The target was a transposase from Bacillota, or possibly a single domain of that protein.

Target sequence: MLGVTQMDEKKVLKPIDEMLADPWQVDIQELFEAFVHEPDEIKQNLYNSLYTYILQKRQEDIINRPCFVI

Its binding site was largely helical. It combined aromatic and aliphatic residues, including Trp24, Phe32, Phe35, Tyr51, Leu55 and Ile62, with polar ones such as Gln29, Gln56, Arg58 and Gln59. Arg65 lay in an adjoining loop.

The binder was a nanobody (VHH) with this starting sequence: QVQLVESGGGLVQAGGSLRLSCGASGTDSLIERMGWYRQASGKQRELVASILGFTNKDYADSVKGRFTISRDNAKNTVYLQMNSLKPEDTAVYYCKAENLRPSGALAYWGQGTQVTVSS

Residues are numbered sequentially along each chain, without an antibody numbering scheme. Each design was made from, and compared with, the best one so far, called the template. All structures were predictions, and effects on binding were inferred from their computed interfaces rather than measured.

## Design 1: R101P

The CDR3 mutation R101P weakened predicted binding. The binder's Arg101 had only grazed the target's Trp24, Ile62 and Arg65, yet the proline variant could not be placed reliably. Proline restricts the backbone and may have distorted the loop.

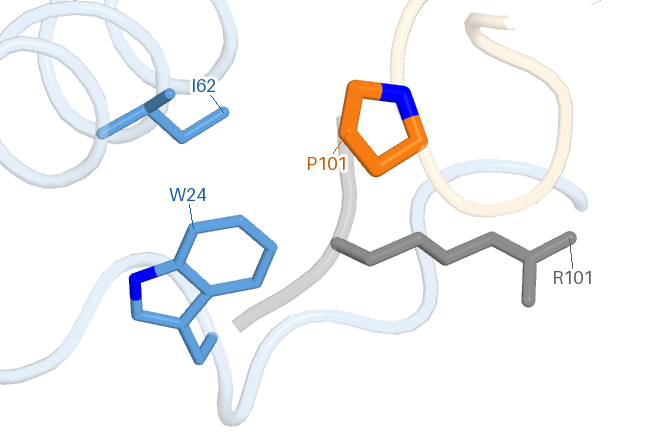
R101P beside target Trp24 and Ile62, with the old side chain gray, the new one orange and target residues blue. Here and below, any dashes link polar atoms that lie close in one sampled model; only those that persist from model to model count as bonds in the text.

## Design 2: E32F+F54S

Predicted binding was weaker with E32F+F54S. In the template, Glu32 of CDR1 lay against target Ile28 and Leu55, while Phe54 of CDR2 met target Phe32, Phe35 and Tyr51. The variant's binding mode was uncertain. Lost aromatic packing was a plausible cause, although either mutation could have been responsible.

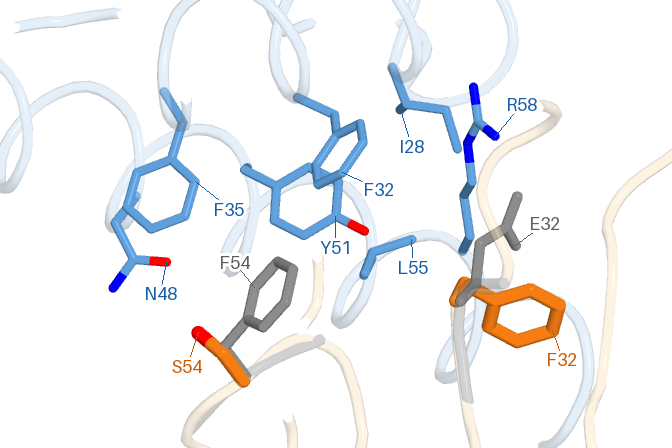
E32F+F54S laid onto the template's pose, near target Ile28, Phe32, Phe35, Tyr51 and Leu55.

## Design 3: S29H

S29H, in CDR1, left predicted binding essentially unchanged. Histidine rested against the target's Gln29, which serine had scarcely reached, but the added contact brought no evident benefit. The starting design remained the template.

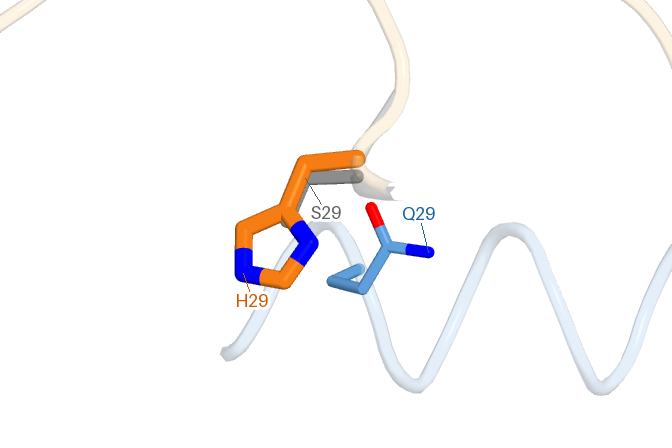
S29H beside target Gln29.

## Design 4: L30V+L100F

With L30V+L100F, predicted binding became much stronger, and this design became the template. In CDR1, Val30 kept the backbone hydrogen bond to target Gln29 and the contact with Phe32, but gave up leucine's contact with Tyr51. In CDR3, Phe100 met the same target residues as leucine had: Trp24, Arg58, Gln59 and Ile62. A flat aromatic ring may have covered that surface better, although the two mutations' contributions were not separated.

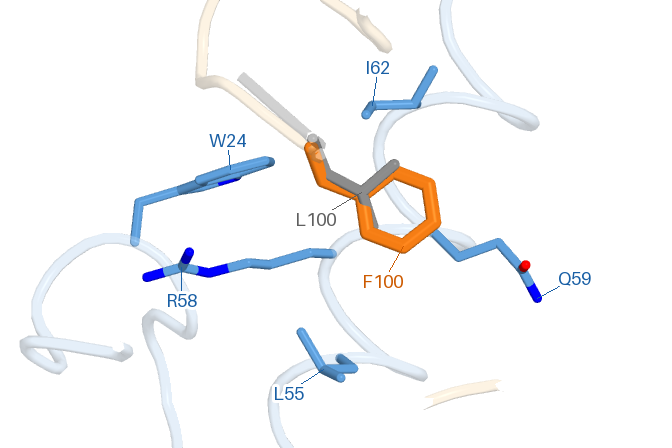
L100F among target Trp24, Leu55, Arg58, Gln59 and Ile62.

## Design 5: R101D

R101D gave weaker predicted binding. Like arginine, aspartate at this CDR3 position only brushed target Trp24, Ile62 and Arg65, so the contacts did not explain the loss.

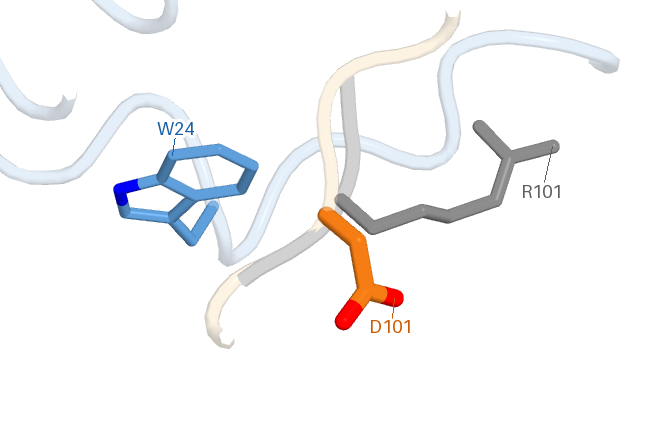
R101D beside target Trp24.

## Design 6: L52Y+T55S

The CDR2 pair L52Y+T55S made predicted binding much weaker. The binder's Leu52 had sat against target Leu55 and Gln56, whereas its Thr55 had hardly touched target Asn48 and Thr52. No dependable model of the complex emerged. Tyrosine may have fitted poorly in leucine's place, but it was not tested alone.

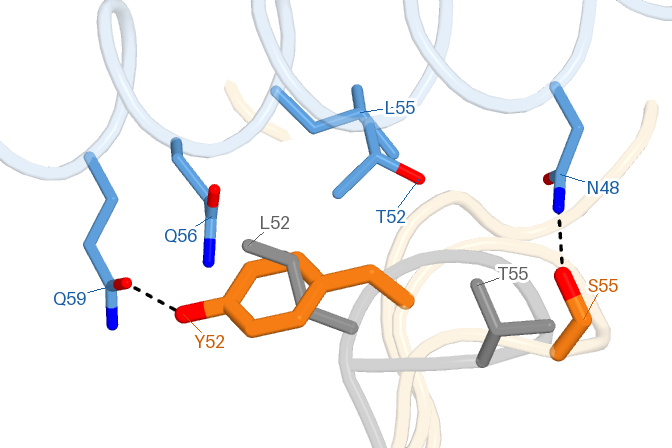
L52Y+T55S near target Asn48, Thr52, Leu55, Gln56 and Gln59.

## Design 7: E32D

E32D strengthened predicted binding and was carried forward. Aspartate preserved the charge of this CDR1 residue and its contact with target Leu55, while being one methylene group shorter. The binder's Phe100 now also reached that leucine, suggesting that the shorter acid let the ring settle more closely.

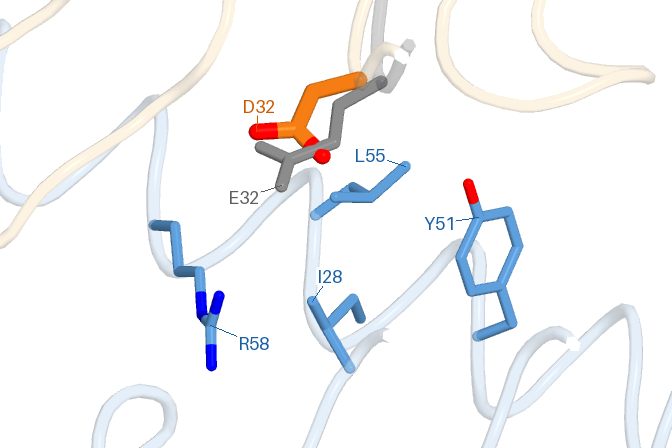
E32D near target Ile28, Tyr51, Leu55 and Arg58.

## Design 8: R101Y

Predicted binding stayed about the same with R101Y, and the template was retained. Tyrosine skimmed target Trp24, Ile62 and Arg65 just as arginine had. A positive charge therefore seemed unnecessary at this CDR3 position.

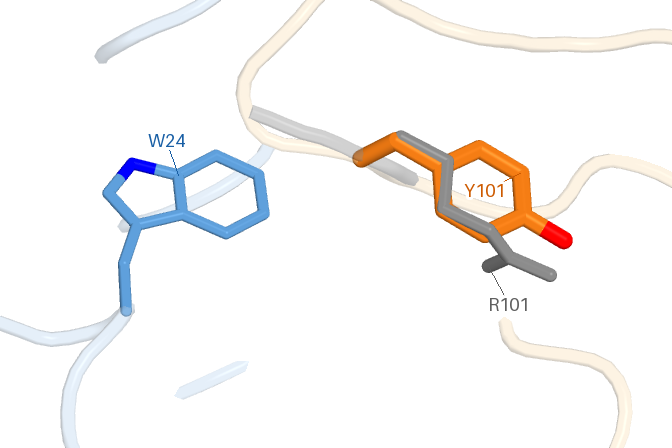
R101Y beside target Trp24.

## Design 9: I31V+F100W

I31V+F100W sharply weakened predicted binding. Val31 in CDR1, like isoleucine before it, made only glancing contact with target Tyr51. Trp100 in CDR3 still met target Leu55, Arg58, Gln59 and Ile62, but lost Trp24. The larger ring may have been unable to sit as phenylalanine did, though an effect of I31V could not be excluded.

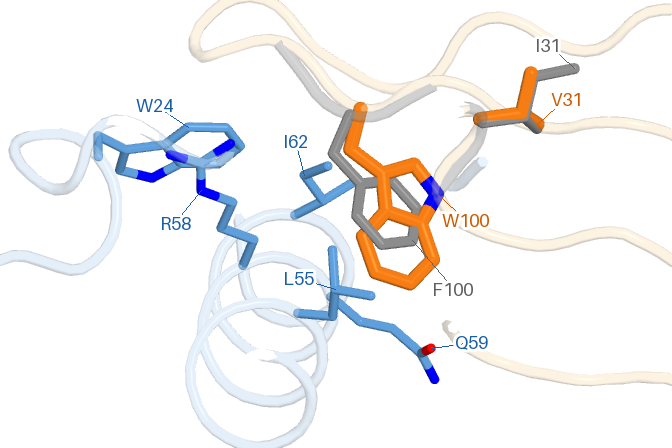
I31V+F100W with target Trp24, Leu55, Arg58, Gln59 and Ile62.

## Design 10: V30M+G53Y

Predicted binding was far weaker after V30M+G53Y. Met30 in CDR1 still touched target Phe32 but lost the backbone hydrogen bond to Gln29. In CDR2, Gly53 had barely reached target Tyr51 and Leu55. Tyrosine packed against both, as well as target Phe32 and Asn48, and hydrogen-bonded to the latter. However, the binder's Phe54 lost all its aromatic partners. The new ring may have gained its contacts by displacing a more valuable neighbor.

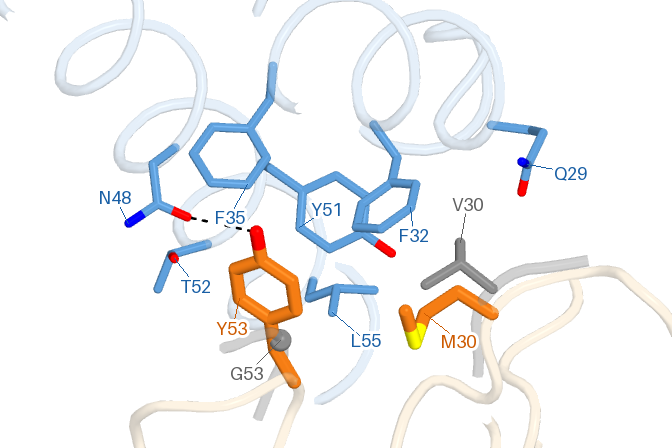
V30M+G53Y among target Gln29, Phe32, Phe35, Asn48, Tyr51 and Leu55.

## Design 11: G53V+S103F

Combining G53V+S103F greatly weakened predicted binding. Both original residues had made only light contact, Gly53 of CDR2 with target Tyr51 and Leu55, and Ser103 of CDR3 with target Arg65. The variant's placement was unreliable, leaving the cause open. One possibility was that position 53 had little room for a side chain.

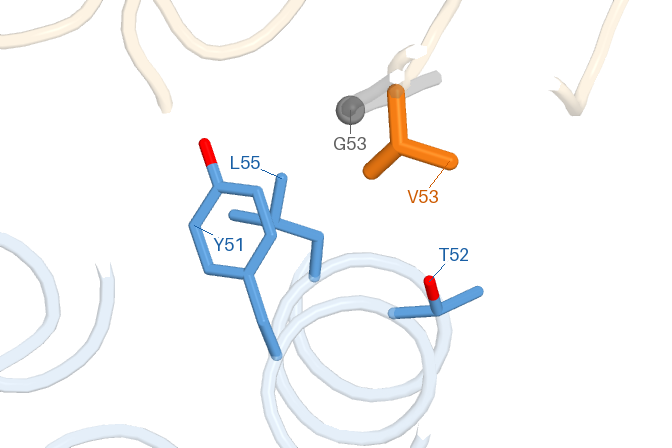
G53V near target Tyr51, Thr52 and Leu55.

## Design 12: F100L+P102A

F100L+P102A, both in CDR3, produced much weaker predicted binding. Leu100 kept target Arg58, Gln59 and Ile62 but no longer packed against Trp24 or Leu55. Ala102 preserved proline's contact with target Trp24 and its backbone hydrogen bond to Arg65. Reduced packing, a more flexible loop or both may have been responsible. A new hydrogen bond from binder Thr55 to target Thr52 did not compensate.

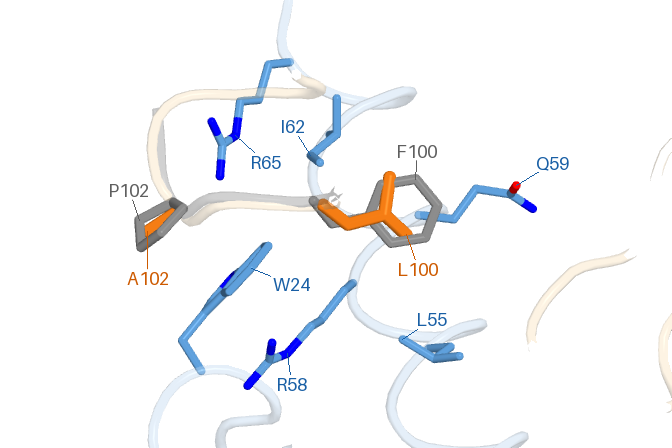
F100L+P102A with target Trp24, Leu55, Ile62 and Arg65.

## Design 13: S29K

S29K made no appreciable difference to predicted binding and was not kept. Lysine, like histidine earlier, made fuller contact with target Gln29 than serine did. Packing at this CDR1 position appeared to count for little.

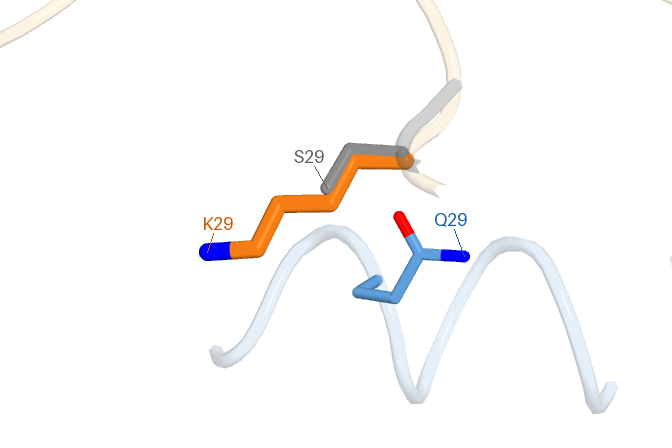
S29K beside target Gln29.

## Design 14: L52H

With L52H, predicted binding was much weaker. Leucine had rested on target Leu55 and Gln56, and the histidine variant had no trustworthy binding mode. This single mutation suggested that a polar ring was a poor substitute for an aliphatic side chain in this part of CDR2.

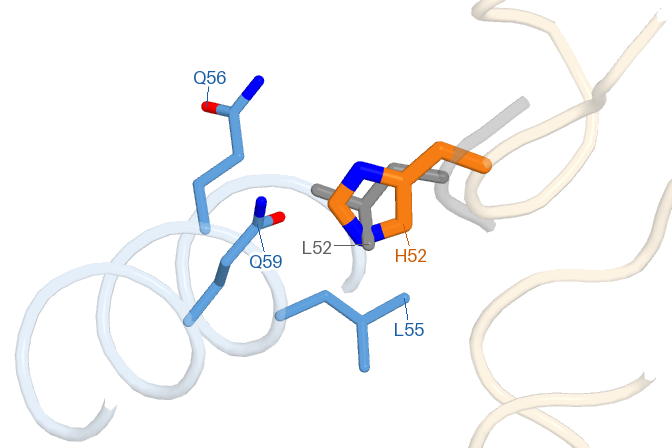
L52H near target Leu55, Gln56 and Gln59.

## Design 15: F100S

F100S weakened predicted binding severely. The binder's Phe100 had spanned target Trp24, Leu55, Arg58, Gln59 and Ile62, whereas serine retained only Trp24. The small polar side chain probably left much of this patch uncovered, including the nonpolar stems of the arginine and glutamine.

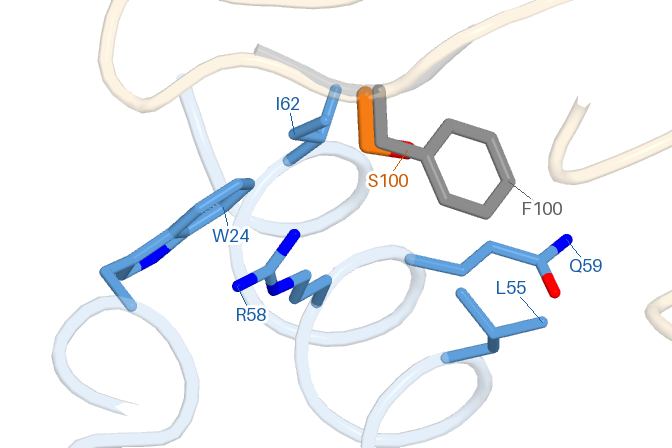
F100S among target Trp24, Leu55, Arg58, Gln59 and Ile62.

## Design 16: R33K+R101Y

Predicted binding was stronger with R33K+R101Y, and both mutations entered the template. Lys33 in CDR1 kept arginine's hydrogen bond to target Gln59, and Tyr101 in CDR3 remained at the fringe of the interface. Elsewhere, binder Ala105 gained contact with target Ile62, while binder Phe100 lost target Leu55, suggesting a small shift of CDR3. Because R101Y alone had been neutral on the same template, the gain probably came from R33K or from the combination.

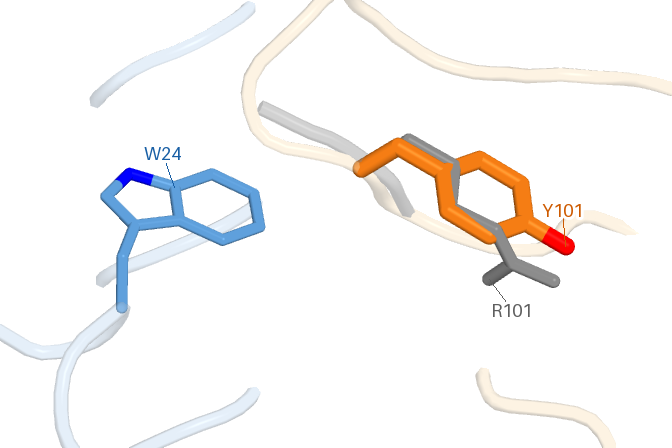
R101Y shown with target Trp24.

## Design 17: G53R+P102V

G53R+P102V led to far weaker predicted binding. The binder's Gly53 had lain close to target Tyr51 and Leu55, and its Pro102 had engaged target Trp24 and Arg65. The variant could not be positioned with confidence. Arginine may have crowded CDR2, or valine may have altered the shape of CDR3.

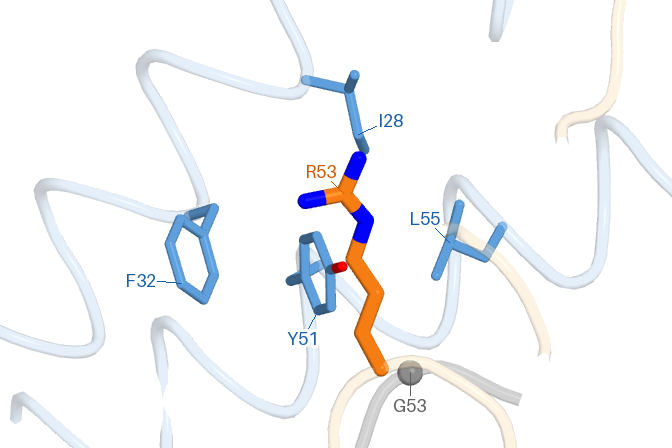
G53R laid onto the template's pose, near target Ile28, Phe32, Tyr51 and Leu55.

## Design 18: V30L+L52R

Predicted binding became much weaker with V30L+L52R. The binder's Val30 had contacted target Gln29 and Phe32, and its Leu52 had met target Leu55 and Gln56. The new contacts were too uncertain to interpret. Leu30 had been compatible with this site in the starting design, so a charge beside the target's leucine was a likely problem, although the reversion may also have contributed.

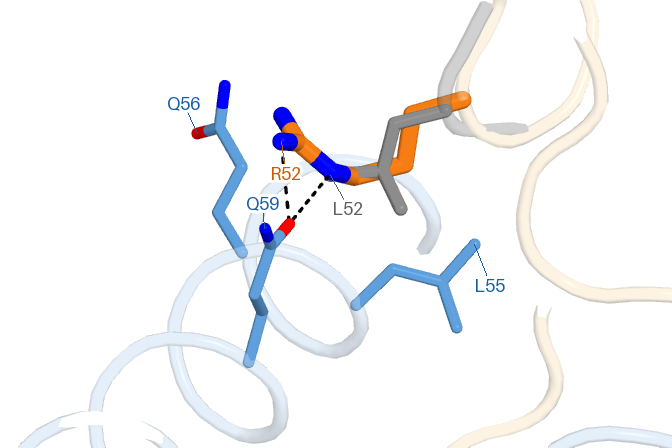
L52R near target Leu55, Gln56 and Gln59.

## Design 19: F54E

The CDR2 mutation F54E weakened predicted binding. Phenylalanine had nestled against target Phe32, Phe35 and Tyr51, but glutamate kept only Phe35. A carboxylate is costly to remove from water and probably could not replace the ring in this aromatic cluster.

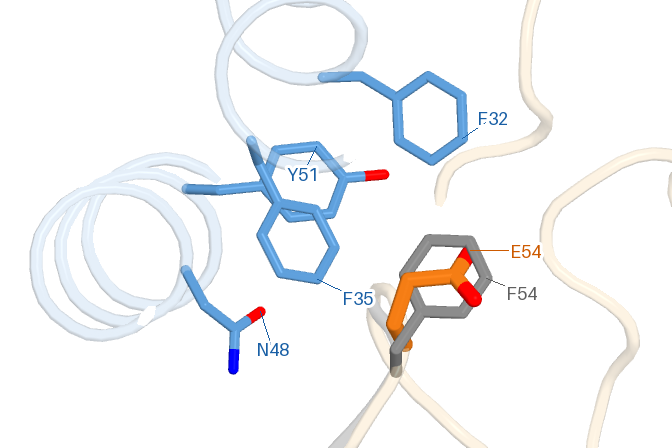
F54E among target Phe32, Phe35, Asn48 and Tyr51.

## The final design

Design 16 was the best overall, carrying L30V+E32D+R33K+L100F+R101Y. Its predicted binding was much stronger than that of the starting nanobody, and its interface was modelled with confidence.

Final sequence: QVQLVESGGGLVQAGGSLRLSCGASGTDSVIDKMGWYRQASGKQRELVASILGFTNKDYADSVKGRFTISRDNAKNTVYLQMNSLKPEDTAVYYCKAENFYPSGALAYWGQGTQVTVSS

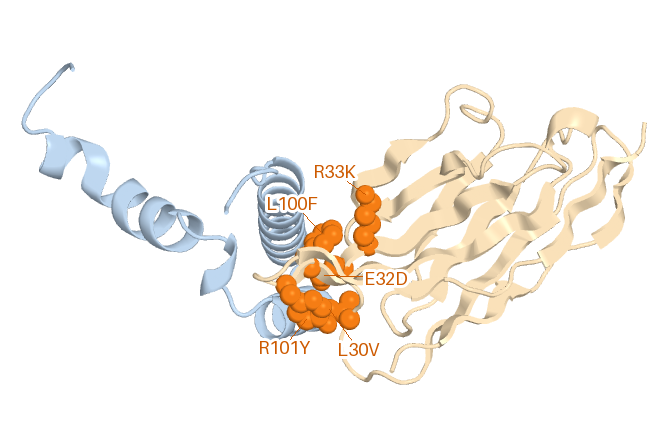
The final complex, with the target pale blue, the binder pale orange and side chains that differ from the start as orange spheres.

The predictions favored a binder with three hydrophobic anchors. Phe100 covered target Trp24, Arg58, Gln59 and Ile62, Phe54 joined the target's aromatic cluster, and Leu52 lay against target Leu55 and Gln56. Around them, the preferred binder had a compact Val30 bonded through its backbone to target Gln29, a short Asp32 beside target Leu55, and Lys33 bonded to target Gln59. In CDR3, Pro102 engaged target Trp24 and Arg65, and Ala105 met target Ile62.

The predictions disfavored serine at binder position 100, histidine at 52, glutamate at 54, and proline or aspartate at 101. Other replacements of the anchors, and every replacement of Gly53 or Pro102, also fared poorly, though only paired mutations tested them. Larger side chains at binder position 29 added contact without benefit. Overall, the predictions favored preserving the anchors, leaving glycine at 53, and making conservative changes in side-chain size around them.